The starting design is an 84-residue helical minibinder that lays its second and third helices across a largely hydrophobic surface of its target, a glyoxalase/fosfomycin resistance/dioxygenase domain-containing protein from Bacillota.

Target sequence: MKVERLDRLCIGVPDLEEGKAMFGRTMGLEFEFSGEATMPDGKKVKLAISNQGIELLEIPGKEIHFRSFHFKVDGIEKAAEEVRASGINIISEFKVGNMEEKVMDLFGLRAILIDYPGNDPAKAARGEE

Starting binder sequence: NELVKKFEKLVKEIDKFEKSMKKSGKKGVEKEKEEILLMMLRMLEKVFEKMVKNGGLKNPVARKFMELILKVMEKLIKKAKKIQ

Predicted starting complex, target first:
């Protein structure tokens, strides 16, 4: 398995627009994608993605907190086979635009294998080539 | 073991950054920047410790991901040193 990089950190925030503003002023982040995703349970969640390596997920009623790491891999099905063979569970799978994602329980960390063409996660989230 | 030694060195750097923040006298956005950097570093510290406690170092696949986490911690610590 080749892990290309840590693509981004996912951080939960109580208000997405306030979260975007805070990271904009403190870290100079731009959020090239803002939109909604449908979770496996059917719930719609607001999110924003910065190509500088941060994803914000709106979770009303909860203070800012860590949620997951996203690790970009080359060939997600082969990577998942290797992960399972090592004894790591794949808990769920979903897609955001062109991004294929598999959630693993990495020794207490919610970690996501992610696969999409190119190196622009915001473009991939929009479903663009 | 090497990952643990590197992690312990990085935690000491986080502790130094926290002490420097309390003495910096920064206000407004500059103070908020220090607080966000510390928060992110402490989040990464807790994640790494949890993975170690749960046996992640014994798993060769997990070690690959743990190495990447330490690289992110290093990058954030370098950023924190620059604003000191």
């Amino acid at each position: 398995m080749k892990v290309e990089r840590l693509d981004r950190l996912c951080i939960g925030v109580p208000d997405l627009e306030e979260g975007k503003a805070m990271f904009g002023r403190t870290m100079g982040l731009e959020f090239e994608f803002s939109g909604e995703a449908t979770m496996p349970d059917g719930k719609k969640v607001k999110l924003a993605i910065s190509n500088q390596g941060i994803e914000l997920l709106e979770i009303p009623g909860k203070e800012i907190h860590f949620r997951s790491f996203h690790f970009k891999v080359d060939g997600i099905e082969k990577a998942a086979e290797e992960v399972r063979a090592s004894g790591i569970n794949i808990i769920s799978e979903f897609k955001v635009g062109n991004m294929e994602e598999k959630v693993m329980d990495l020794f207490g960390l919610r970690a996501i294998l992610i696969d999409y063409p190119g190196n622009d996660p915001a473009k991939a989230a929009r479903g663009e080539e | 073991n090497e990952l643990v030694k590197k992690f312990e060195k990085l935690v000491k750097e986080i502790d130094k950054f926290e002490k420097s923040m309390k003495k910096s006298g920064k206000k407004g956005v500059e103070k908020e920047k220090e607080e966000i950097l510390l928060m992110m570093l402490r989040m990464l510290e807790k994640v790494f410790e949890k993975m170690v406690k749960n046996g992640g170092l014994k798993n060769p696949v997990a070690r690959k991901f743990m190495e990447l986490i330490l690289k992110v911690m290093e990058k954030l610590i370098k950023k924190a040193k620059k604003i000191q």

Helix 2 runs from the target's R25 and T26, past its F66 and F69, to the loop carrying F107. Helix 3 returns over the target's L106, F71 and V3. All structures and outcomes here are computed predictions, plausible but unverified by experiment.

## Candidate 1: I69V

Binder I69, on helix 3, rests against target F69. The I69V mutant should bind the target about as well as the starting design, which remains the running best. Valine still reaches F69, so the extra methyl group of isoleucine seems dispensable.

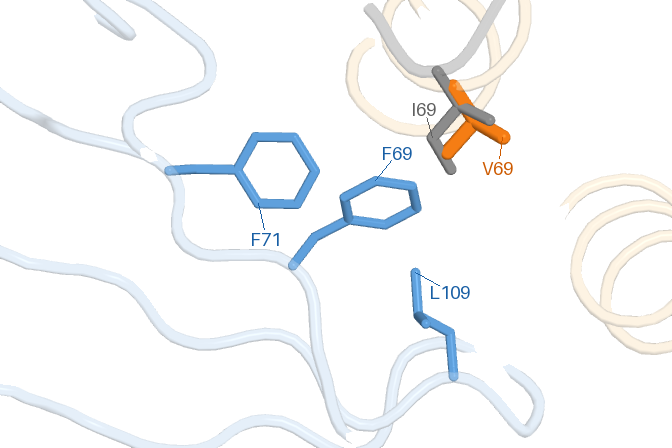
I69V, with the old side chain in gray, the new one in orange, and target F69, F71 and L109 in blue. Each close-up shows one of several predicted models, with close polar atoms joined by dashes; the text counts only contacts that most of the models share.

## Candidate 2: F65V

The ring of binder F65 sits among target M1, V3, F71, M104, L106 and L113. In the model, F65V renders the binder neither more nor less sticky, and it is not kept. Valine retains only F71 and L106. New contacts, including binder A62 against target L106, may compensate.

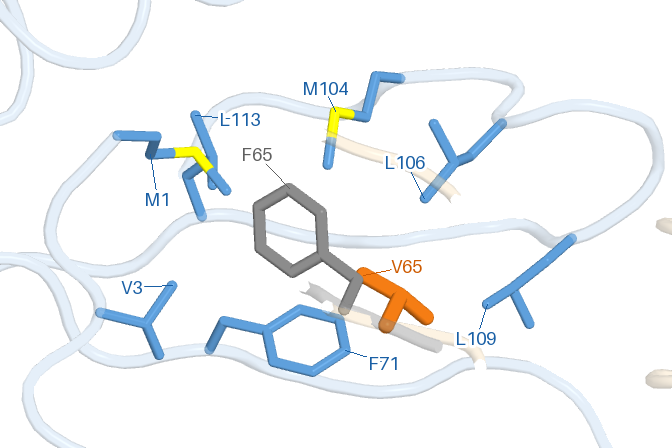
F65V among target M1, V3, F71, M104, L106 and L113.

## Candidate 3: V47Y

Binder V47, on helix 2, touches target F66 and L109. With V47Y, the predicted hold is neither tighter nor looser, so valine stays. Tyrosine keeps both neighbors, reaches target F69 and hydrogen-bonds to the F66 backbone. Why these additions bring no gain is unclear.

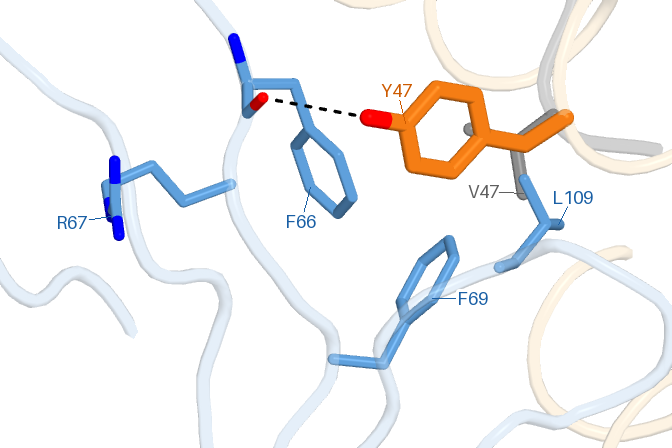
V47Y beside target F66, R67, F69 and L109.

## Candidate 4: A62L

The methyl group of binder A62 lies against target F107. Introduced into the running best, A62L produces a predicted loss in binding and is dropped. Leucine additionally reaches target I88 and L106, but binder M51 loses target L106 and L109. The larger side chain probably displaces useful packing by the neighboring helix.

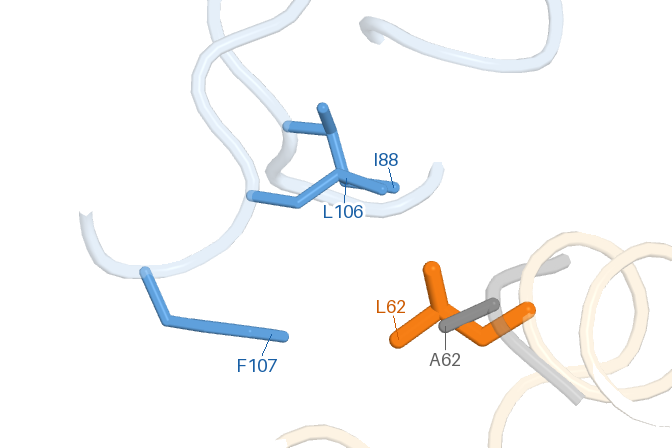
A62L beside target I88, L106 and F107.

## Candidate 5: K33F

Binder K33 leans on T26 in a target helix. Judged against the running best, the K33F variant's modelled hold is looser, so lysine stays. Phenylalanine keeps T26 and adds target M27, so the contacts do not explain the loss. Perhaps this edge of the interface suits a flexible, charged side chain better.

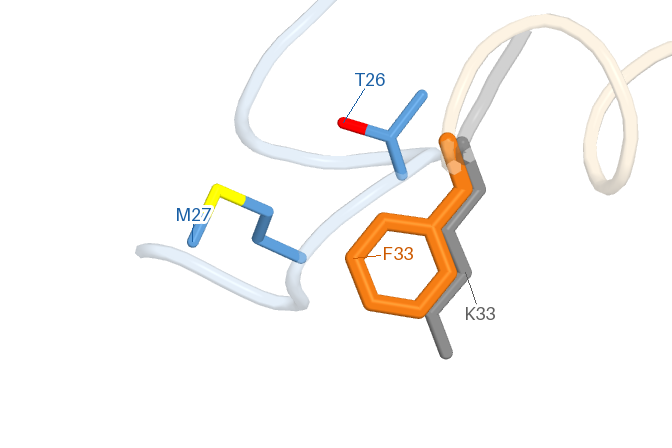
K33F beside target T26 and M27.

## Candidate 6: M40L

Binder M40, midway along helix 2, meets target M27. The M40L mutant is expected to bind more avidly, and it becomes the running best. Leucine preserves the M27 contact, while binder V47 now reaches target F69. Being less flexible than methionine, leucine may fill this hydrophobic site at a lower entropic cost.

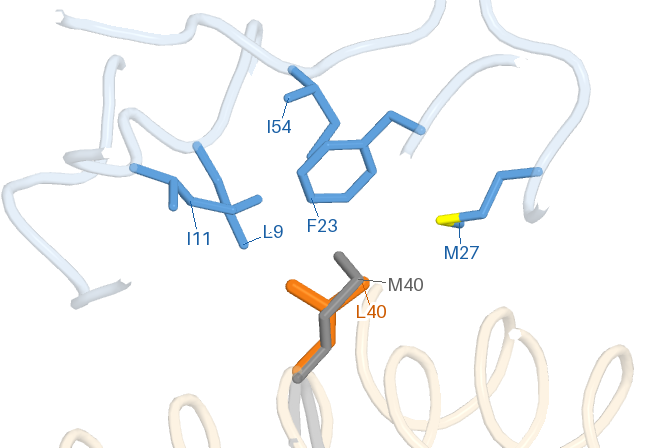
M40L among target L9, I11, F23, M27 and I54.

## Candidate 7: E32D/I36V/I69N

Binder E32 forms a salt bridge with target R25, binder I36 touches target M22 and F23, and binder I69 meets target F69. Together, the mutations leave predicted stickiness about the same, and none is kept. The shorter aspartate loses the salt bridge, valine adds target T26 and M27, and asparagine still touches F69. The added packing may offset the lost charge pair.

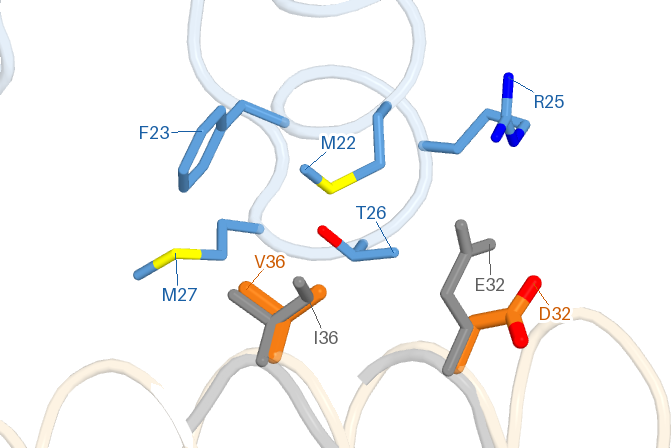
I36V and E32D with target M22, F23, R25, T26 and M27.

## Candidate 8: L68I

Binder L68 lies over target V3, R5 and F71. Changing it to isoleucine neither tightens nor loosens the computed hold, so leucine stays. The new side chain trades target R5 for L6 and keeps the others, apparently an even exchange.

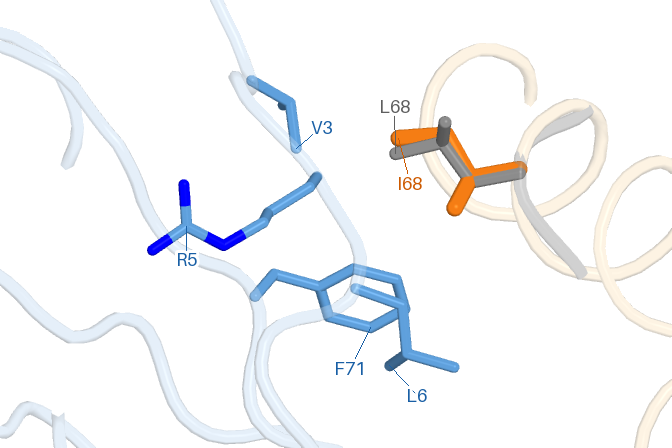
L68I beside target V3, R5, L6 and F71.

## Candidate 9: G55K

Binder G55, in the loop after helix 2, only grazes target F107. G55K produces no net change in predicted binding and is set aside. Lysine also just brushes F107, suggesting that it points mostly into solvent.

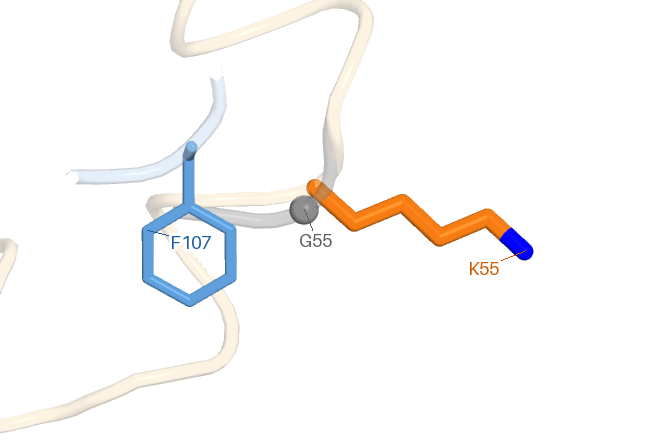
G55K near target F107.

## Candidate 10: L40G/M43K/L44V

Along binder helix 2, L40 contacts target M27, M43 contacts target H65 and F66, and L44 contacts target F69. This variant's predicted hold is looser than that of the running best, and it is discarded. Glycine makes no lasting contact, lysine keeps only F66, and valine scarcely reaches F69. Thinning this hydrophobic face is the likely cause, though no single mutation can be blamed.

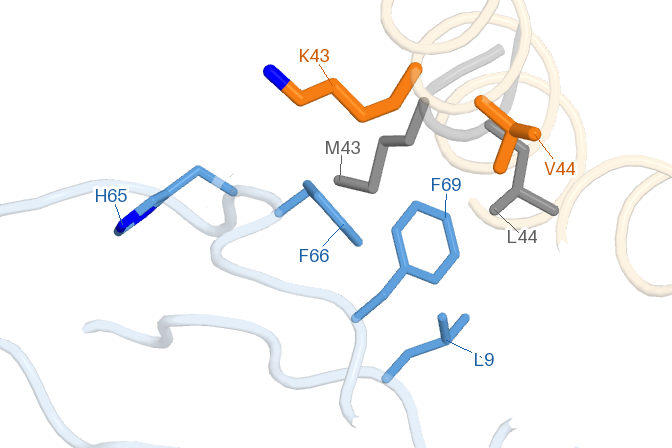
M43K and L44V with target L9, H65, F66 and F69.

## Candidate 11: L40V/A62Y/L76F

Binder L40 touches target M27 and binder A62 touches target F107, while binder L76 has no consistent partner. The triple mutant is predicted to bind far less avidly than the running best and is dropped. Valine and phenylalanine both meet M27, and tyrosine spreads over target I88, L106 and F107. As with A62L, binder M51 loses target L109. That makes bulk at position 62 a suspect, although the other mutations may contribute.

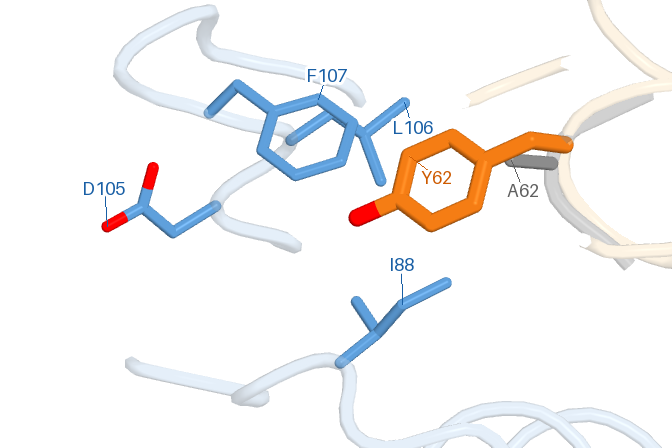
A62Y beside target I88, D105, L106 and F107.

## Candidate 12: N54Y

Binder N54 rests on target F107 and hydrogen-bonds to its backbone. N54Y renders the binder less sticky in the model, so asparagine stays. Tyrosine still lies against F107 but loses the hydrogen bond, which probably helps secure the end of helix 2 to the target loop.

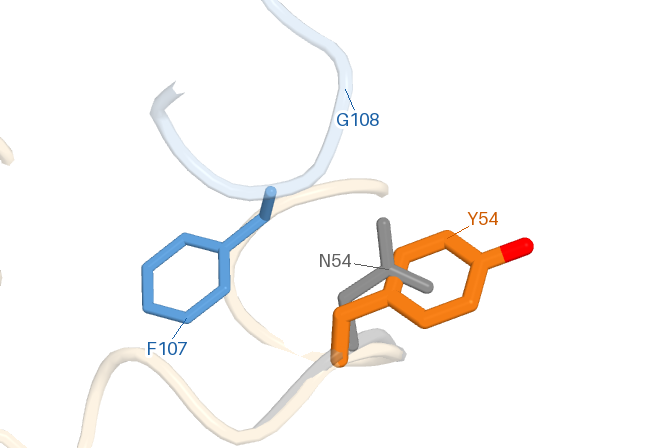
N54Y beside target F107 and G108.

## Candidate 13: V47A

In the running best, binder V47 contacts target F66, F69 and L109. With V47A, the predicted hold is tighter, and the mutation is carried forward alongside M40L. Alanine keeps F69 and L109, while binder I36 gains target T26 and M27, and binder M51 gains target F107. Helix 2 may be seating more closely. Since tyrosine was tolerated earlier, the hindrance could be valine's branching near the backbone more than its size.

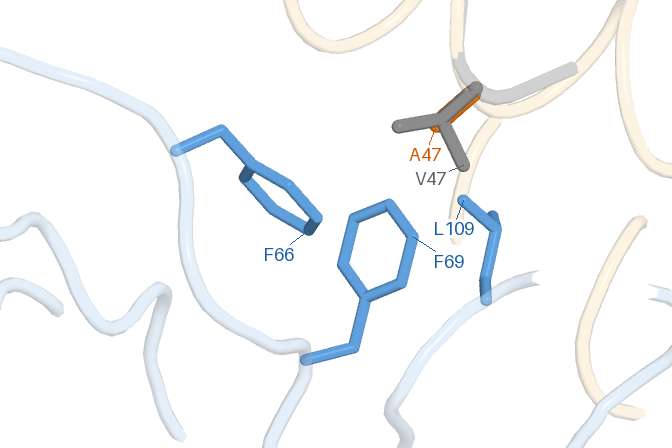
V47A beside target F66, F69 and L109.

## Candidate 14: L68H

Binder L68 still covers target V3, R5 and F71. Introduced into the running best, L68H produces no net change in computed binding and is not adopted. Histidine keeps those neighbors and hydrogen-bonds to the V3 backbone, which may just repay the cost of partly burying a polar ring.

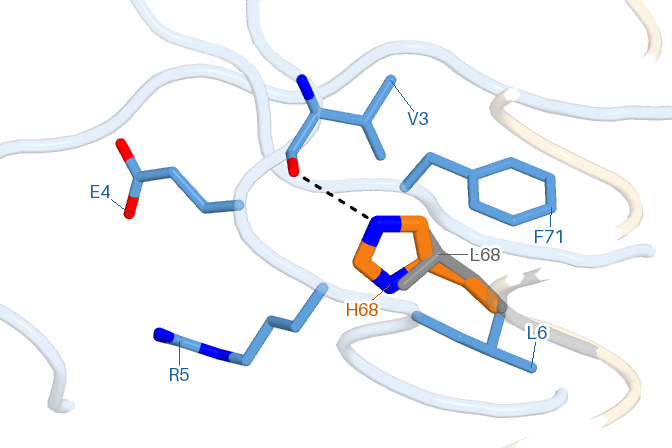
L68H with target V3, E4, R5, L6 and F71.

## Candidate 15: L44A/K50M/K64E

Binder L44 touches target L9 and F69. Binder K50 and K64 hydrogen-bond to the backbones of target G108 and M1, respectively, and K64 also pairs with target E82. The variant's predicted hold is neither firmer nor looser, leaving the running best unchanged. Alanine only skims F69, methionine rests on G108, and glutamate grazes target V3. The hydrogen bonds and salt bridge vanish, suggesting that they contribute little.

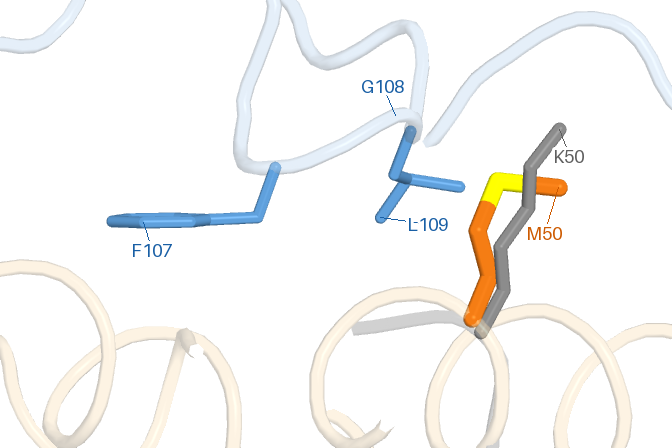
K50M beside target F107, G108 and L109.

## Candidate 16: L44I/K64I/L68H

Again binder L44 meets target L9 and F69, binder K64 engages target M1 and E82, and binder L68 covers target V3, R5 and F71. This mutant is expected to bind more avidly, and all three mutations join the running best. Binder I44 keeps leucine's partners, binder I64 exchanges the polar contacts for packing against V3, and H68 hydrogen-bonds to the V3 backbone while still touching F71. Closer enclosure of V3 may help. L68H alone was neutral, so the gain presumably needs at least one isoleucine, perhaps together with the histidine.

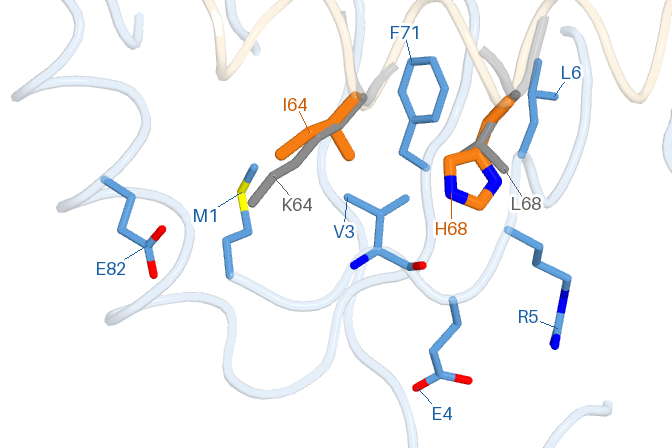
L68H and K64I with target M1, V3, R5, F71 and E82.

## Candidate 17: L76F

Binder L76 now lies just within reach of target M27. L76F leaves the modelled binder no more or less sticky and is not retained. The ring settles against target L9 and M27 without evident benefit. Its tolerance here suggests that it was not the main problem in candidate 11, though the background differs.

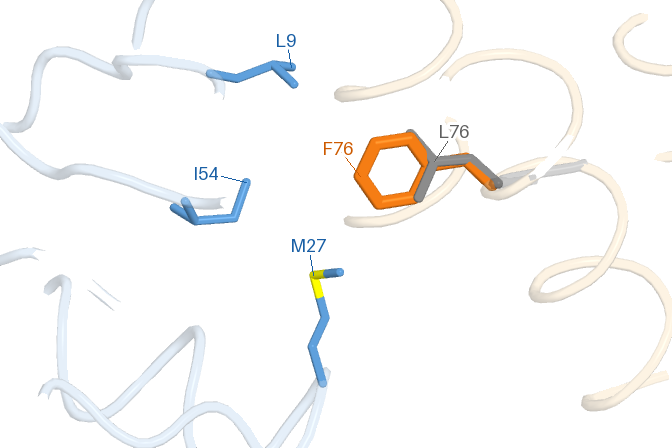
L76F beside target L9, M27 and I54.

## Candidate 18: K79L

Binder K79 makes only glancing contact with target M27. With leucine there, the predicted hold is neither tighter nor looser, so lysine stays. The contact remains marginal, and the position is probably too peripheral for hydrophobicity to help.

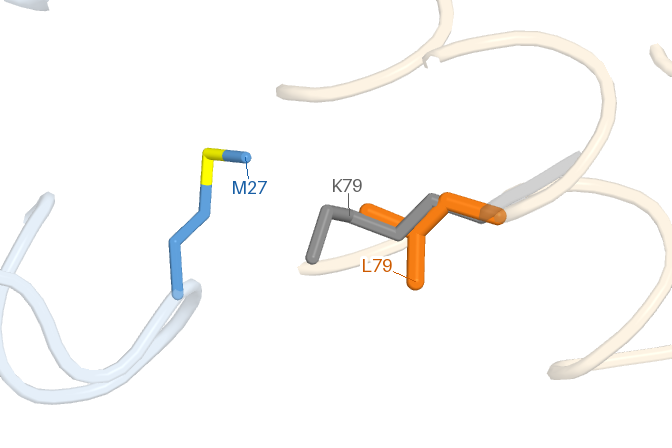
K79L near target M27.

## Candidate 19: K50Q

Binder K50 lies against target G108 and hydrogen-bonds to its backbone. K50Q produces no net change in predicted binding and is not kept. Glutamine preserves the bond and shifts its packing to target L109, so the positive charge appears unnecessary.

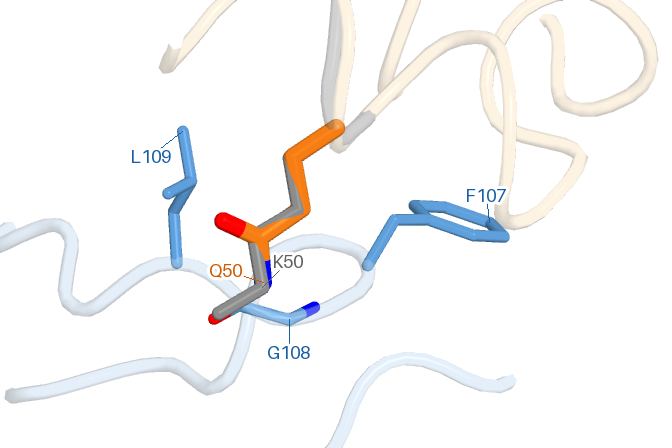
K50Q beside target F107, G108 and L109.

## What the target wants

The overall best is candidate 16, which carries M40L/L44I/V47A/K64I/L68H. It is predicted to bind far better than the starting design, with a confidently modelled interface.

Final binder sequence: NELVKKFEKLVKEIDKFEKSMKKSGKKGVEKEKEEILLMLLRMIEKAFEKMVKNGGLKNPVARIFMEHILKVMEKLIKKAKKIQ

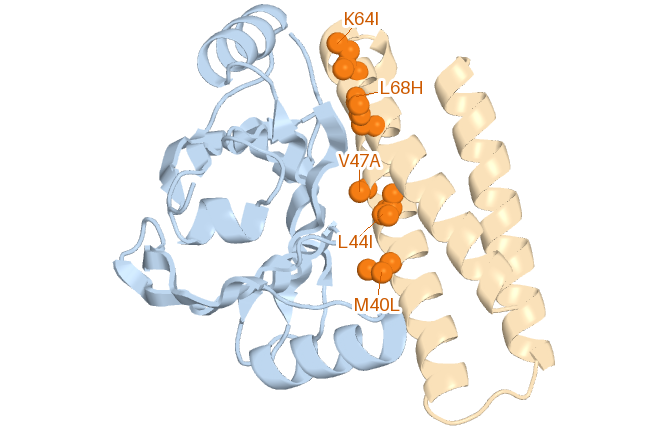
The final complex, with the target in pale blue, the binder in pale orange, and the mutated side chains as orange spheres.

The predictions favor a continuous, closely fitting hydrophobic face. On helix 2, binder I36 and L40 cover target F23 and M27, binder M43 meets target F66, and binder I44 meets target L9 and F69. Leucine is preferred to methionine at binder position 40, and alanine to valine at 47. Around the target's F107 loop, the favored arrangement is a hydrophobic binder M51, a hydrogen-bonding N54 and a small A62.

On helix 3, the best design places binder I64 and H68 against target V3, supplying nonpolar packing and a backbone hydrogen bond, though their benefit appears only in combination with L44I. Binder F65 touches a broad patch but tolerates valine, and positions 50, 55, 69, 76 and 79 also accept substitutions.

The predictions argue against bulk at binder position 62, phenylalanine at 33, losing the hydrogen bond at 54, and stripping hydrophobic surface from 40, 43 and 44 together. Extra contacts alone are a poor guide: the favored side chains seem to be those that also let their neighbors settle against the target.